Q: The target is a DUF7668 domain-containing protein: MNKIEVEKNEEEELPIPDLWRPTFKAIVNAFVQKNYELSSGINNVNPVLENTAEQIKEYIEDYGEVLIELPDETWNTSVYICYGNYWNVLIDLYTEGEGLSDLVLKAEVRENNTEYLFDIRMVYVP

The starting binder is a nanobody: QVQLQESGGGLVQAGGSLRLSCTYSGQTFSIYFMGWFRQAPGKERETVATIGRSGKFTQYADAVKGRFTISRDNAKDTVYLEMNSLKPEDTAVYYCASSRLGLRGGGIDNWGQGTQVTVSS

A model of the two together, with the target as the first chain:
Amino acid sequence: MNKIEVEKNEEEELPIPDLWRPTFKAIVNAFVQKNYELSSGINNVNPVLENTAEQIKEYIEDYGEVLIELPDETWNTSVYICYGNYWNVLIDLYTEGEGLSDLVLKAEVRENNTEYLFDIRMVYVP
Amino acid sequence: QVQLQESGGGLVQAGGSLRLSCTYSGQTFSIYFMGWFRQAPGKERETVATIGRSGKFTQYADAVKGRFTISRDNAKDTVYLEMNSLKPEDTAVYYCASSRLGLRGGGIDNWGQGTQVTVSS
């Protein structure tokens, strides 16, 4: 099998691996369409719990700018860091009026056999 | 790695003004949530003001609303605190702080060394 290993560096934040980028783009595209539960399903992404989806909706819709699809610029600043048995991921979100916004998507990624499993934790303003 | 350096503190009479600056050095300033905090003798450190990454969204402690203005210049990697109508109770050491994950709940990644502001009556 030609699985590409994601670095398990517990000491540094690292750029988002190329192999995860399509999944995060799909997640954010769903949020742009106001599908906060990810009801259509995204491969290897766990369902978003009702309370989590409501939190995400509040932060995005009450933010005051319109969320847009992830541009390539996000990969210059979005990061992950290994926390032993999972990776903590921060994706910088963009809005039409600002470009880089205050909104950050927080997710966790775990190995699941030969694949990666994604859990959406929150969207927030730091 | 990341360093925060405050400047602009000093002695000022009540009713006066000061502008604090905090220069950030390190990786990409624009992704960090920034804030000003203060600590008076014998008191706990408290939030004064916070500012989002674009500079558009700000929050203020009730005690400083209408008198203090936080701003940032991402081209100069600097955050400011414009302090007007200063009162003796504003006397404190003022700290700049940065956070990738948010300043709420103790999520501070880095603190500056602090700058003394003293407001005489």

How does it sit?

A: With each chain numbered sequentially, binder Arg53 and Arg100 form salt bridges with target Asp92, and binder Ser54 and Lys56 meet target Glu98 and Glu65. Binder Ile31, Phe33, Phe57 and Leu101 rest against target Thr77, Pro126, Tyr63 and Leu90, respectively. All structures and outcomes here are computed predictions, untested by experiment.

Q: Would editing binder glycine 52 to serine and phenylalanine 57 to arginine be preferred over the start?

A: Yes, it is predicted to bind better and becomes the parent, the design later edits build on. Glycine hardly reaches target Asp102, whereas Ser52 hydrogen-bonds to it. Arg57 keeps the packing against target Tyr63 and adds a salt bridge to Asp102. Giving that carboxylate polar partners probably helps, though neither edit is isolated.

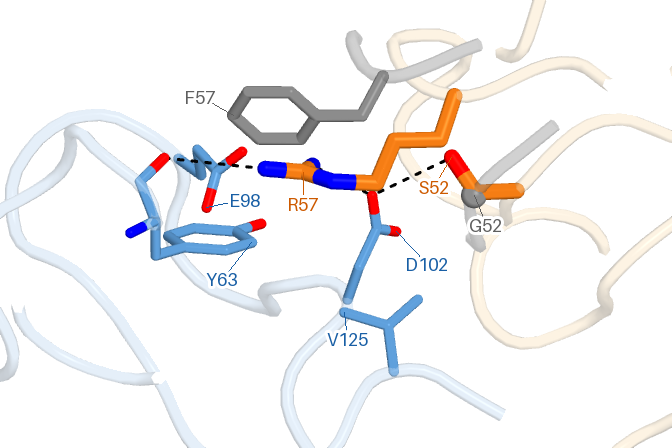
Glycine 52 to serine and phenylalanine 57 to arginine, old side chains gray and new orange, with target Tyr63 and Asp102 in blue. Each close-up shows one of several predicted models, with close polar atoms joined by dashes; the discussion ignores those that don't recur across predictions.

Q: Would serine 52 to aspartate with arginine 53 to tyrosine be a step backward?

A: Yes, predicted binding worsens greatly. The parent's Arg53 pairs with target Asp92 and hydrogen-bonds to the target backbone at Ser101. The variant cannot be placed reliably, but it removes that positive charge and probably puts an acid beside target Asp102.

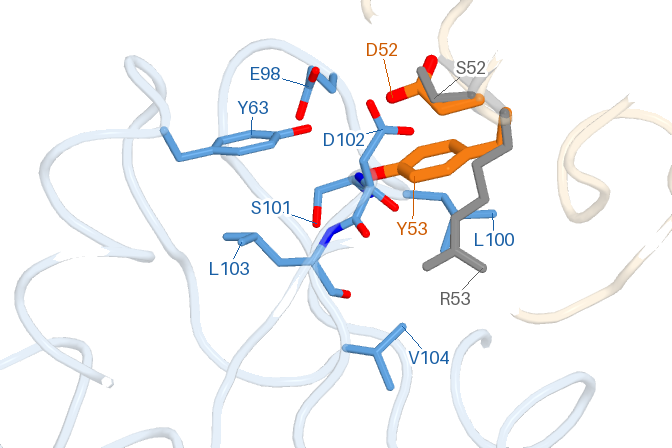
Serine 52 to aspartate and arginine 53 to tyrosine, overlaid on the parent's pose near target Ser101 and Asp102.

Q: Does arginine 53 to leucine with leucine 101 to phenylalanine outperform the parent?

A: No, it is predicted to underperform badly, with no dependable pose. Leucine cannot replace arginine's salt bridge, and phenylalanine may crowd target Leu90.

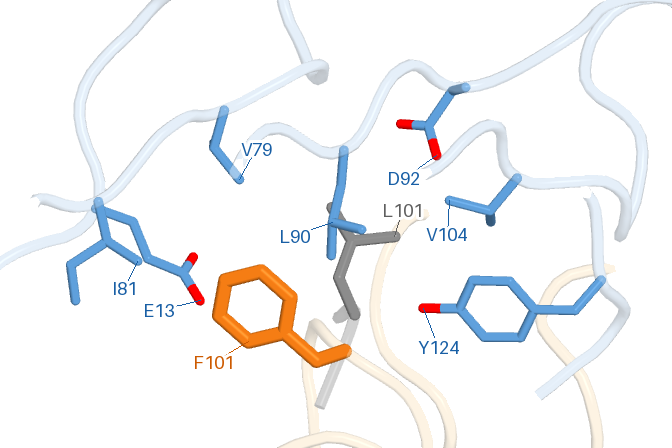
Leucine 101 to phenylalanine near target Leu90 and Val104.

Q: Would serine 52 to glutamate with leucine 101 to tyrosine be preferred?

A: No, the parent is expected to bind far better. The variant's placement is uncertain even with Arg53 intact. Glutamate may repel target Asp102, serine's former partner, and tyrosine may fit poorly against target Leu90.

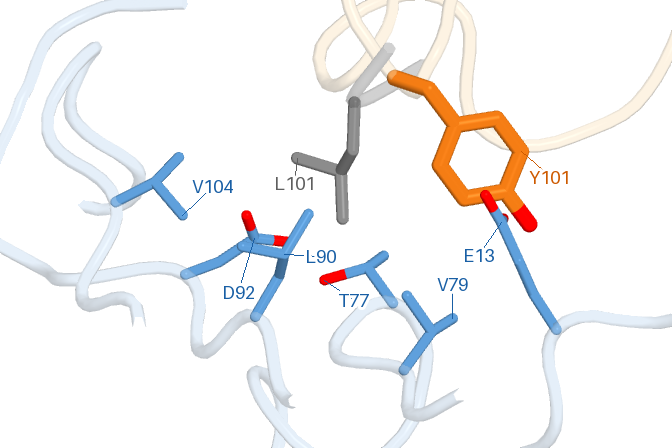
Leucine 101 to tyrosine, overlaid on the parent's pose near target Leu90 and Asp92.

Q: Would arginine 100 to alanine with arginine 104 to tyrosine set the binder back?

A: Yes, modelled binding worsens. In this parent, both arginines form salt bridges with target Glu13. Losing them is a plausible cause, though the new arrangement is unresolved.

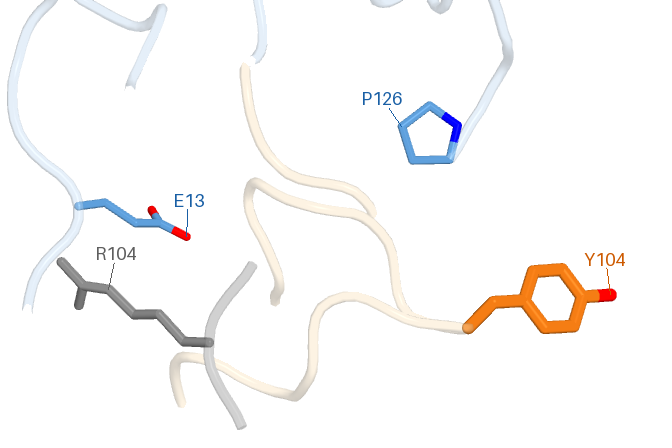
Arginine 104 to tyrosine, overlaid on the parent's pose near target Glu13 and Pro126.

Q: Does phenylalanine 33 to histidine with arginine 53 to valine beat the parent?

A: No, it falls far behind in the predictions and has no trustworthy pose. Valine lacks the reach and charge for target Asp92, and the more polar histidine may weaken packing against target Pro126.

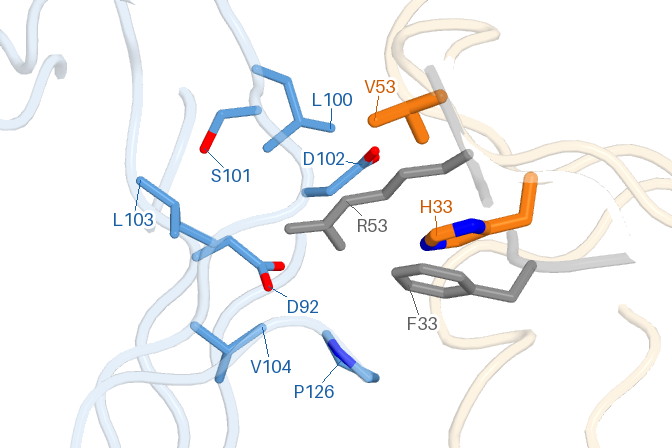
Phenylalanine 33 to histidine and arginine 53 to valine near target Asp92 and Pro126.

Q: Would isoleucine 31 to leucine with lysine 56 to arginine be favored?

A: No, the parent is predicted to bind better. Leu31 keeps target Thr77 but loses Leu100. Lys56 bridges target Glu65 and Glu98, whereas arginine engages only Glu98. Shape appears to matter even when chemistry is conserved.

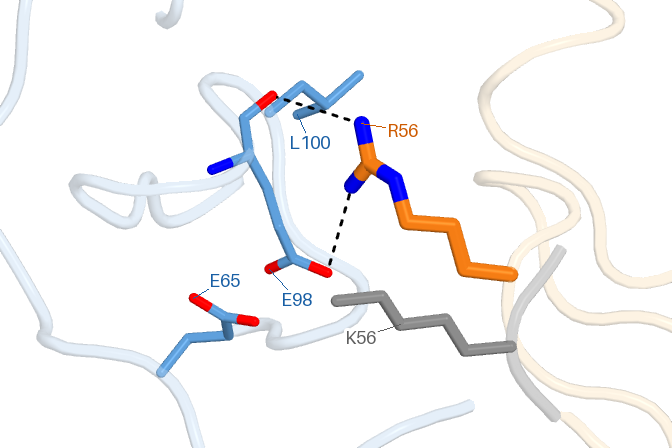
Lysine 56 to arginine near target Glu65 and Glu98.

Q: Would arginine 53 to methionine with lysine 56 to serine lose ground?

A: Yes, computed binding worsens sharply. No clear pose emerges, but neutral side chains cannot keep the salt bridges to target Asp92, Glu65 and Glu98.

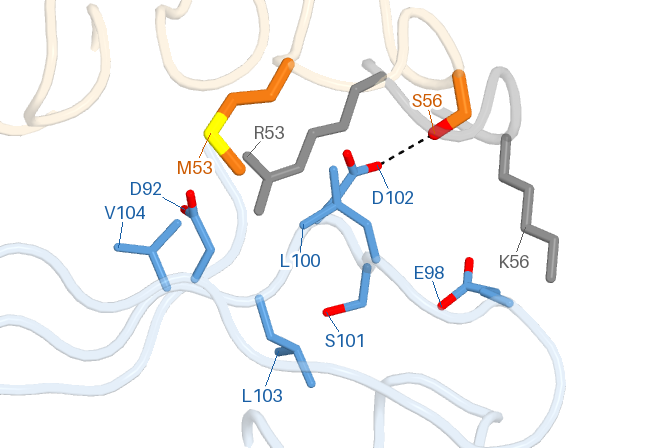
Arginine 53 to methionine and lysine 56 to serine near target Asp92 and Glu98.

Q: Does isoleucine 31 to glutamine with leucine 101 to methionine outperform the parent?

A: No, it is predicted to underperform, and its position is uncertain. Ile31 lies against target Thr77 and Leu100, and binder Leu101 against target Leu90. More flexible replacements may pack less snugly.

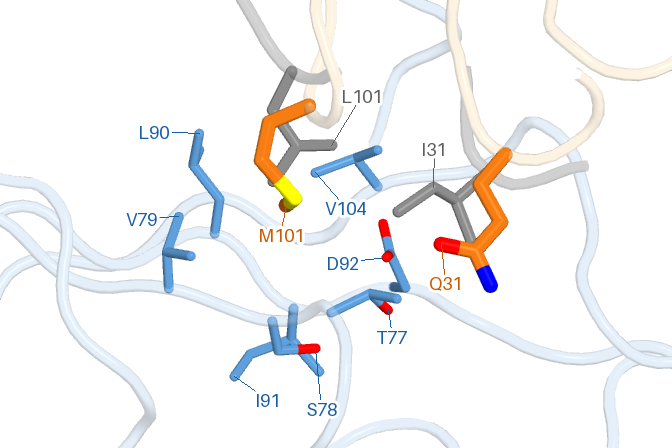
Isoleucine 31 to glutamine and leucine 101 to methionine near target Thr77 and Leu90.

Q: Would glycine 102 to proline with arginine 104 to glutamate be preferred?

A: Yes, it is predicted to bind far better and becomes the parent. Glycine has no lasting contact, whereas Pro102 nestles against target Tyr124, Val125 and Pro126. Glu104 gives up the bridge to target Glu13 and only grazes Pro126. The pose shifts, with binder Arg53 gaining a hydrogen bond to the backbone of target Leu103 and binder Lys56 losing target Glu65. Proline's packing and rigidity may explain the gain, but the edits come together.

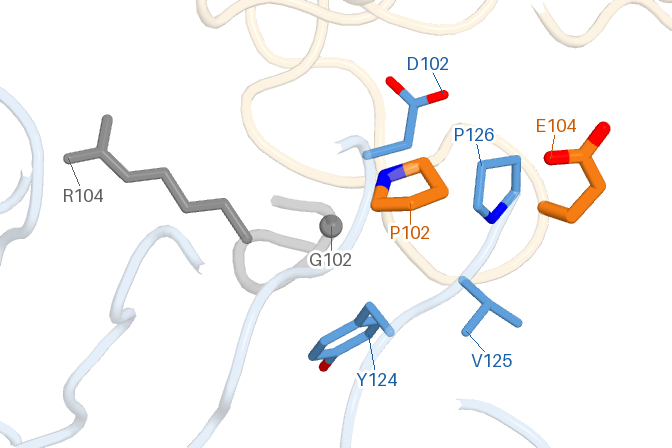
Glycine 102 to proline and arginine 104 to glutamate near target Tyr124 and Pro126, with the old binder overlaid on the new pose.

Q: Would isoleucine 31 to phenylalanine with arginine 57 to phenylalanine be a step backward?

A: Yes, predicted binding worsens greatly. Phe31 trades target Thr77 for Leu100. Phe57 still touches target Tyr63 but forfeits arginine's hydrogen bond to it and the salt bridges to Glu98 and Asp102. Binder Arg100 also loses the bridge it makes to target Asp92 in this parent. Packing apparently cannot compensate.

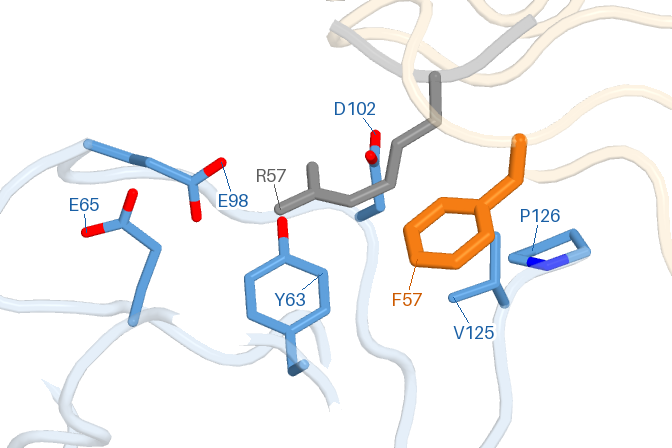
Arginine 57 to phenylalanine near target Tyr63, Glu98 and Asp102.

Q: Does arginine 53 to asparagine with proline 102 to phenylalanine do better than the parent?

A: No, it is modelled as far worse, without a reliable placement. Asparagine is neutral and probably too short for arginine's network, while phenylalanine may not fit proline's spot beside target Tyr124.

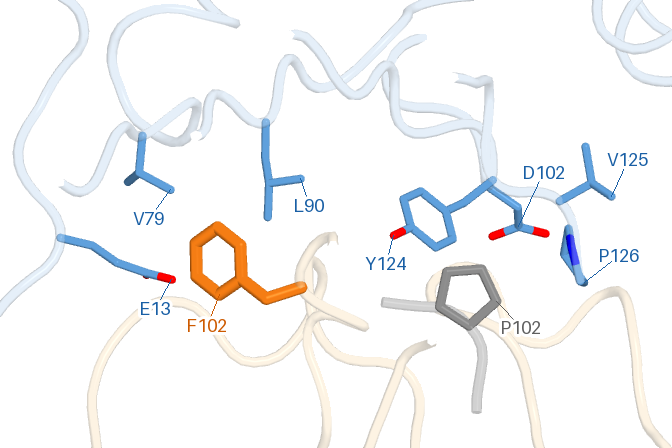
Proline 102 to phenylalanine, overlaid on the parent's pose near target Tyr124 and Pro126.

Q: Would proline 102 to threonine with glycine 105 to asparagine be favored?

A: No, the parent is expected to bind far better. Thr102 merely brushes target Pro126, losing Tyr124 and Val125, and binder Asn105 finds no stable partner. This supports a role for proline's packing.

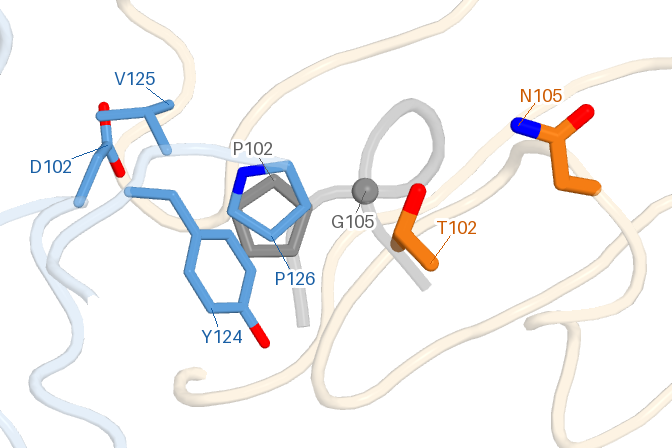
Proline 102 to threonine and glycine 105 to asparagine near target Tyr124 and Pro126.

Q: Would serine 54 to tyrosine with glycine 105 to glutamate set the binder back?

A: Yes, computed binding drops steeply, and the pose is uncertain. Ser54 hydrogen-bonds to target Asp102 through both backbone and side chain. A bulky ring may disrupt that, and glutamate may be unwelcome near target Tyr124.

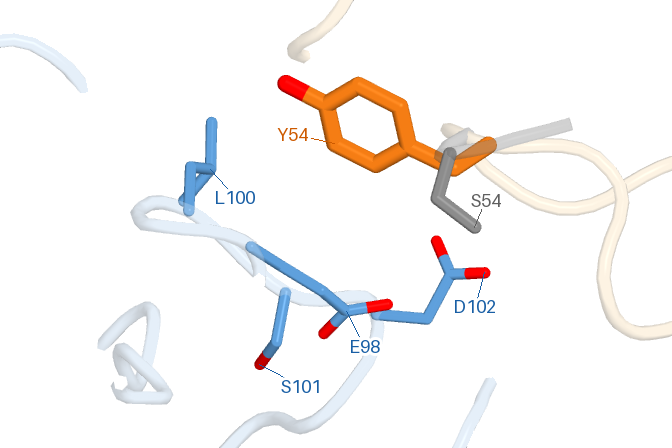
Serine 54 to tyrosine near target Ser101 and Asp102.

Q: Does arginine 53 to tyrosine with leucine 101 to phenylalanine outperform the parent?

A: No, it is predicted to underperform severely and cannot be confidently placed. Tyrosine cannot form the salt bridge to target Asp92, and phenylalanine may overfill leucine's space among target Leu90, Val104 and Tyr124.

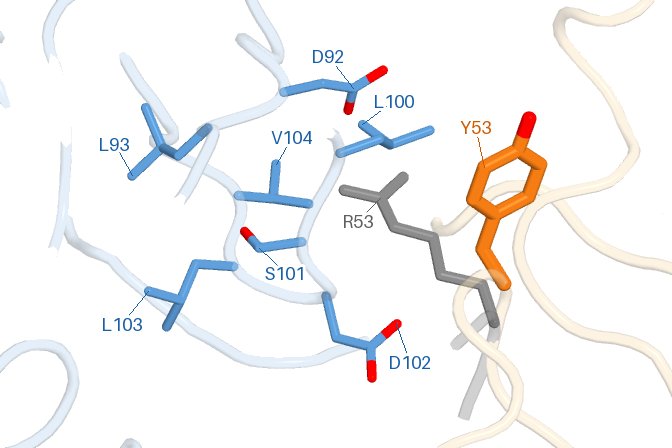
Arginine 53 to tyrosine near target Asp92 and Leu100.

Q: Would serine 54 to threonine with leucine 101 to valine be preferred?

A: Yes, it is predicted to bind better and becomes the parent. Thr54 keeps serine's hydrogen bonds and adds packing against target Ser101 and Asp102, plausibly through its extra methyl group. Val101 retains target Leu90 and Tyr124 but loses Val104, so its contacts alone show no advantage.

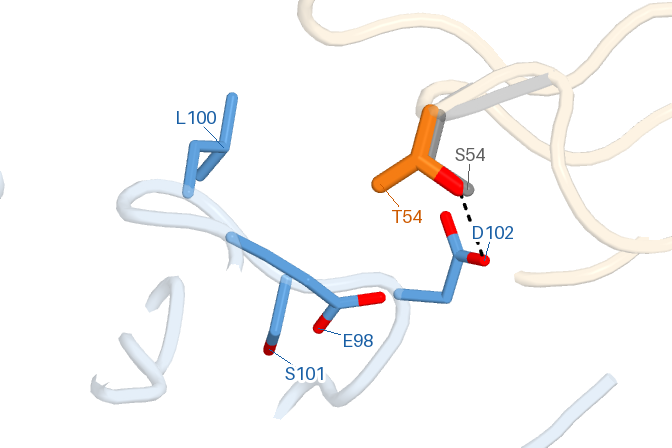
Serine 54 to threonine near target Ser101 and Asp102.

Q: Would phenylalanine 33 to histidine with glycine 105 to tryptophan be a step backward?

A: Yes, modelled binding worsens greatly. Trp105 gains packing against target Leu90 and Tyr124, but binder His33 largely loses phenylalanine's contact with target Asp102 and Val104. Binder Arg53 and Arg57 also shed polar contacts, which may outweigh the new packing.

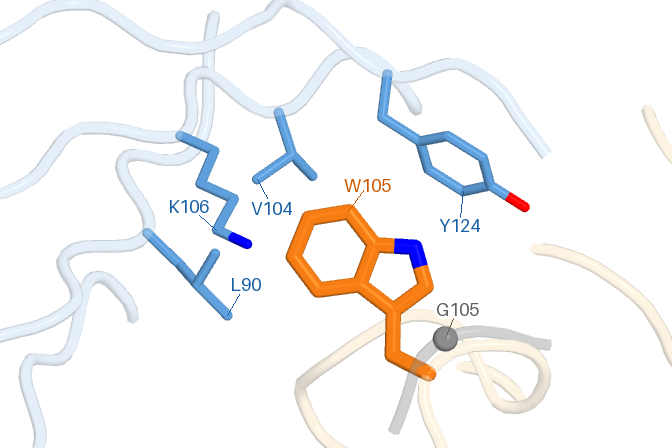
Glycine 105 to tryptophan near target Leu90 and Tyr124, with the old binder overlaid on the new pose.

Q: Which design is best overall?

A: The one carrying Ser52, Thr54, Arg57, Val101, Pro102 and Glu104. Its interface is confidently modelled, and it is predicted to bind far better than the start: QVQLQESGGGLVQAGGSLRLSCTYSGQTFSIYFMGWFRQAPGKERETVATISRTGKRTQYADAVKGRFTISRDNAKDTVYLEMNSLKPEDTAVYYCASSRVPLEGGGIDNWGQGTQVTVSS

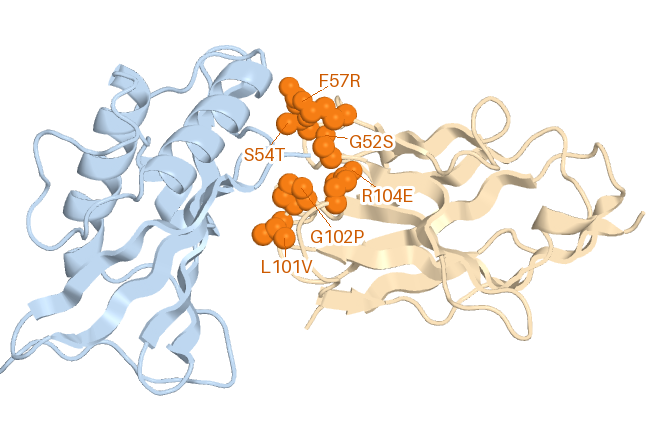
The final complex, target pale blue and binder pale orange, with side chains that differ from the start as orange spheres.

Q: What does this target want from a binder?

A: The predictions favor positive charges and small hydrogen-bond donors in CDR2, facing the target's acids. Binder Arg53 pairs with target Asp92 and grips the nearby backbone, binder Ser52, Thr54 and Arg57 surround target Asp102, and binder Lys56 and Arg57 meet target Glu98.

In CDR3, they favor Arg100 beside target Asp92, a compact branched side chain at 101 against target Leu90 and Tyr124, and proline at 102 against the target's last residues. In CDR1, Ile31 and Phe33 supply nonpolar packing.

Because every step pairs edits, single-position preferences remain inferences. Still, the predictions argue against replacing Arg53 or Pro102, removing the charge at 57, or placing acids at 52, histidine at 33 or aromatic rings at 54 and 101.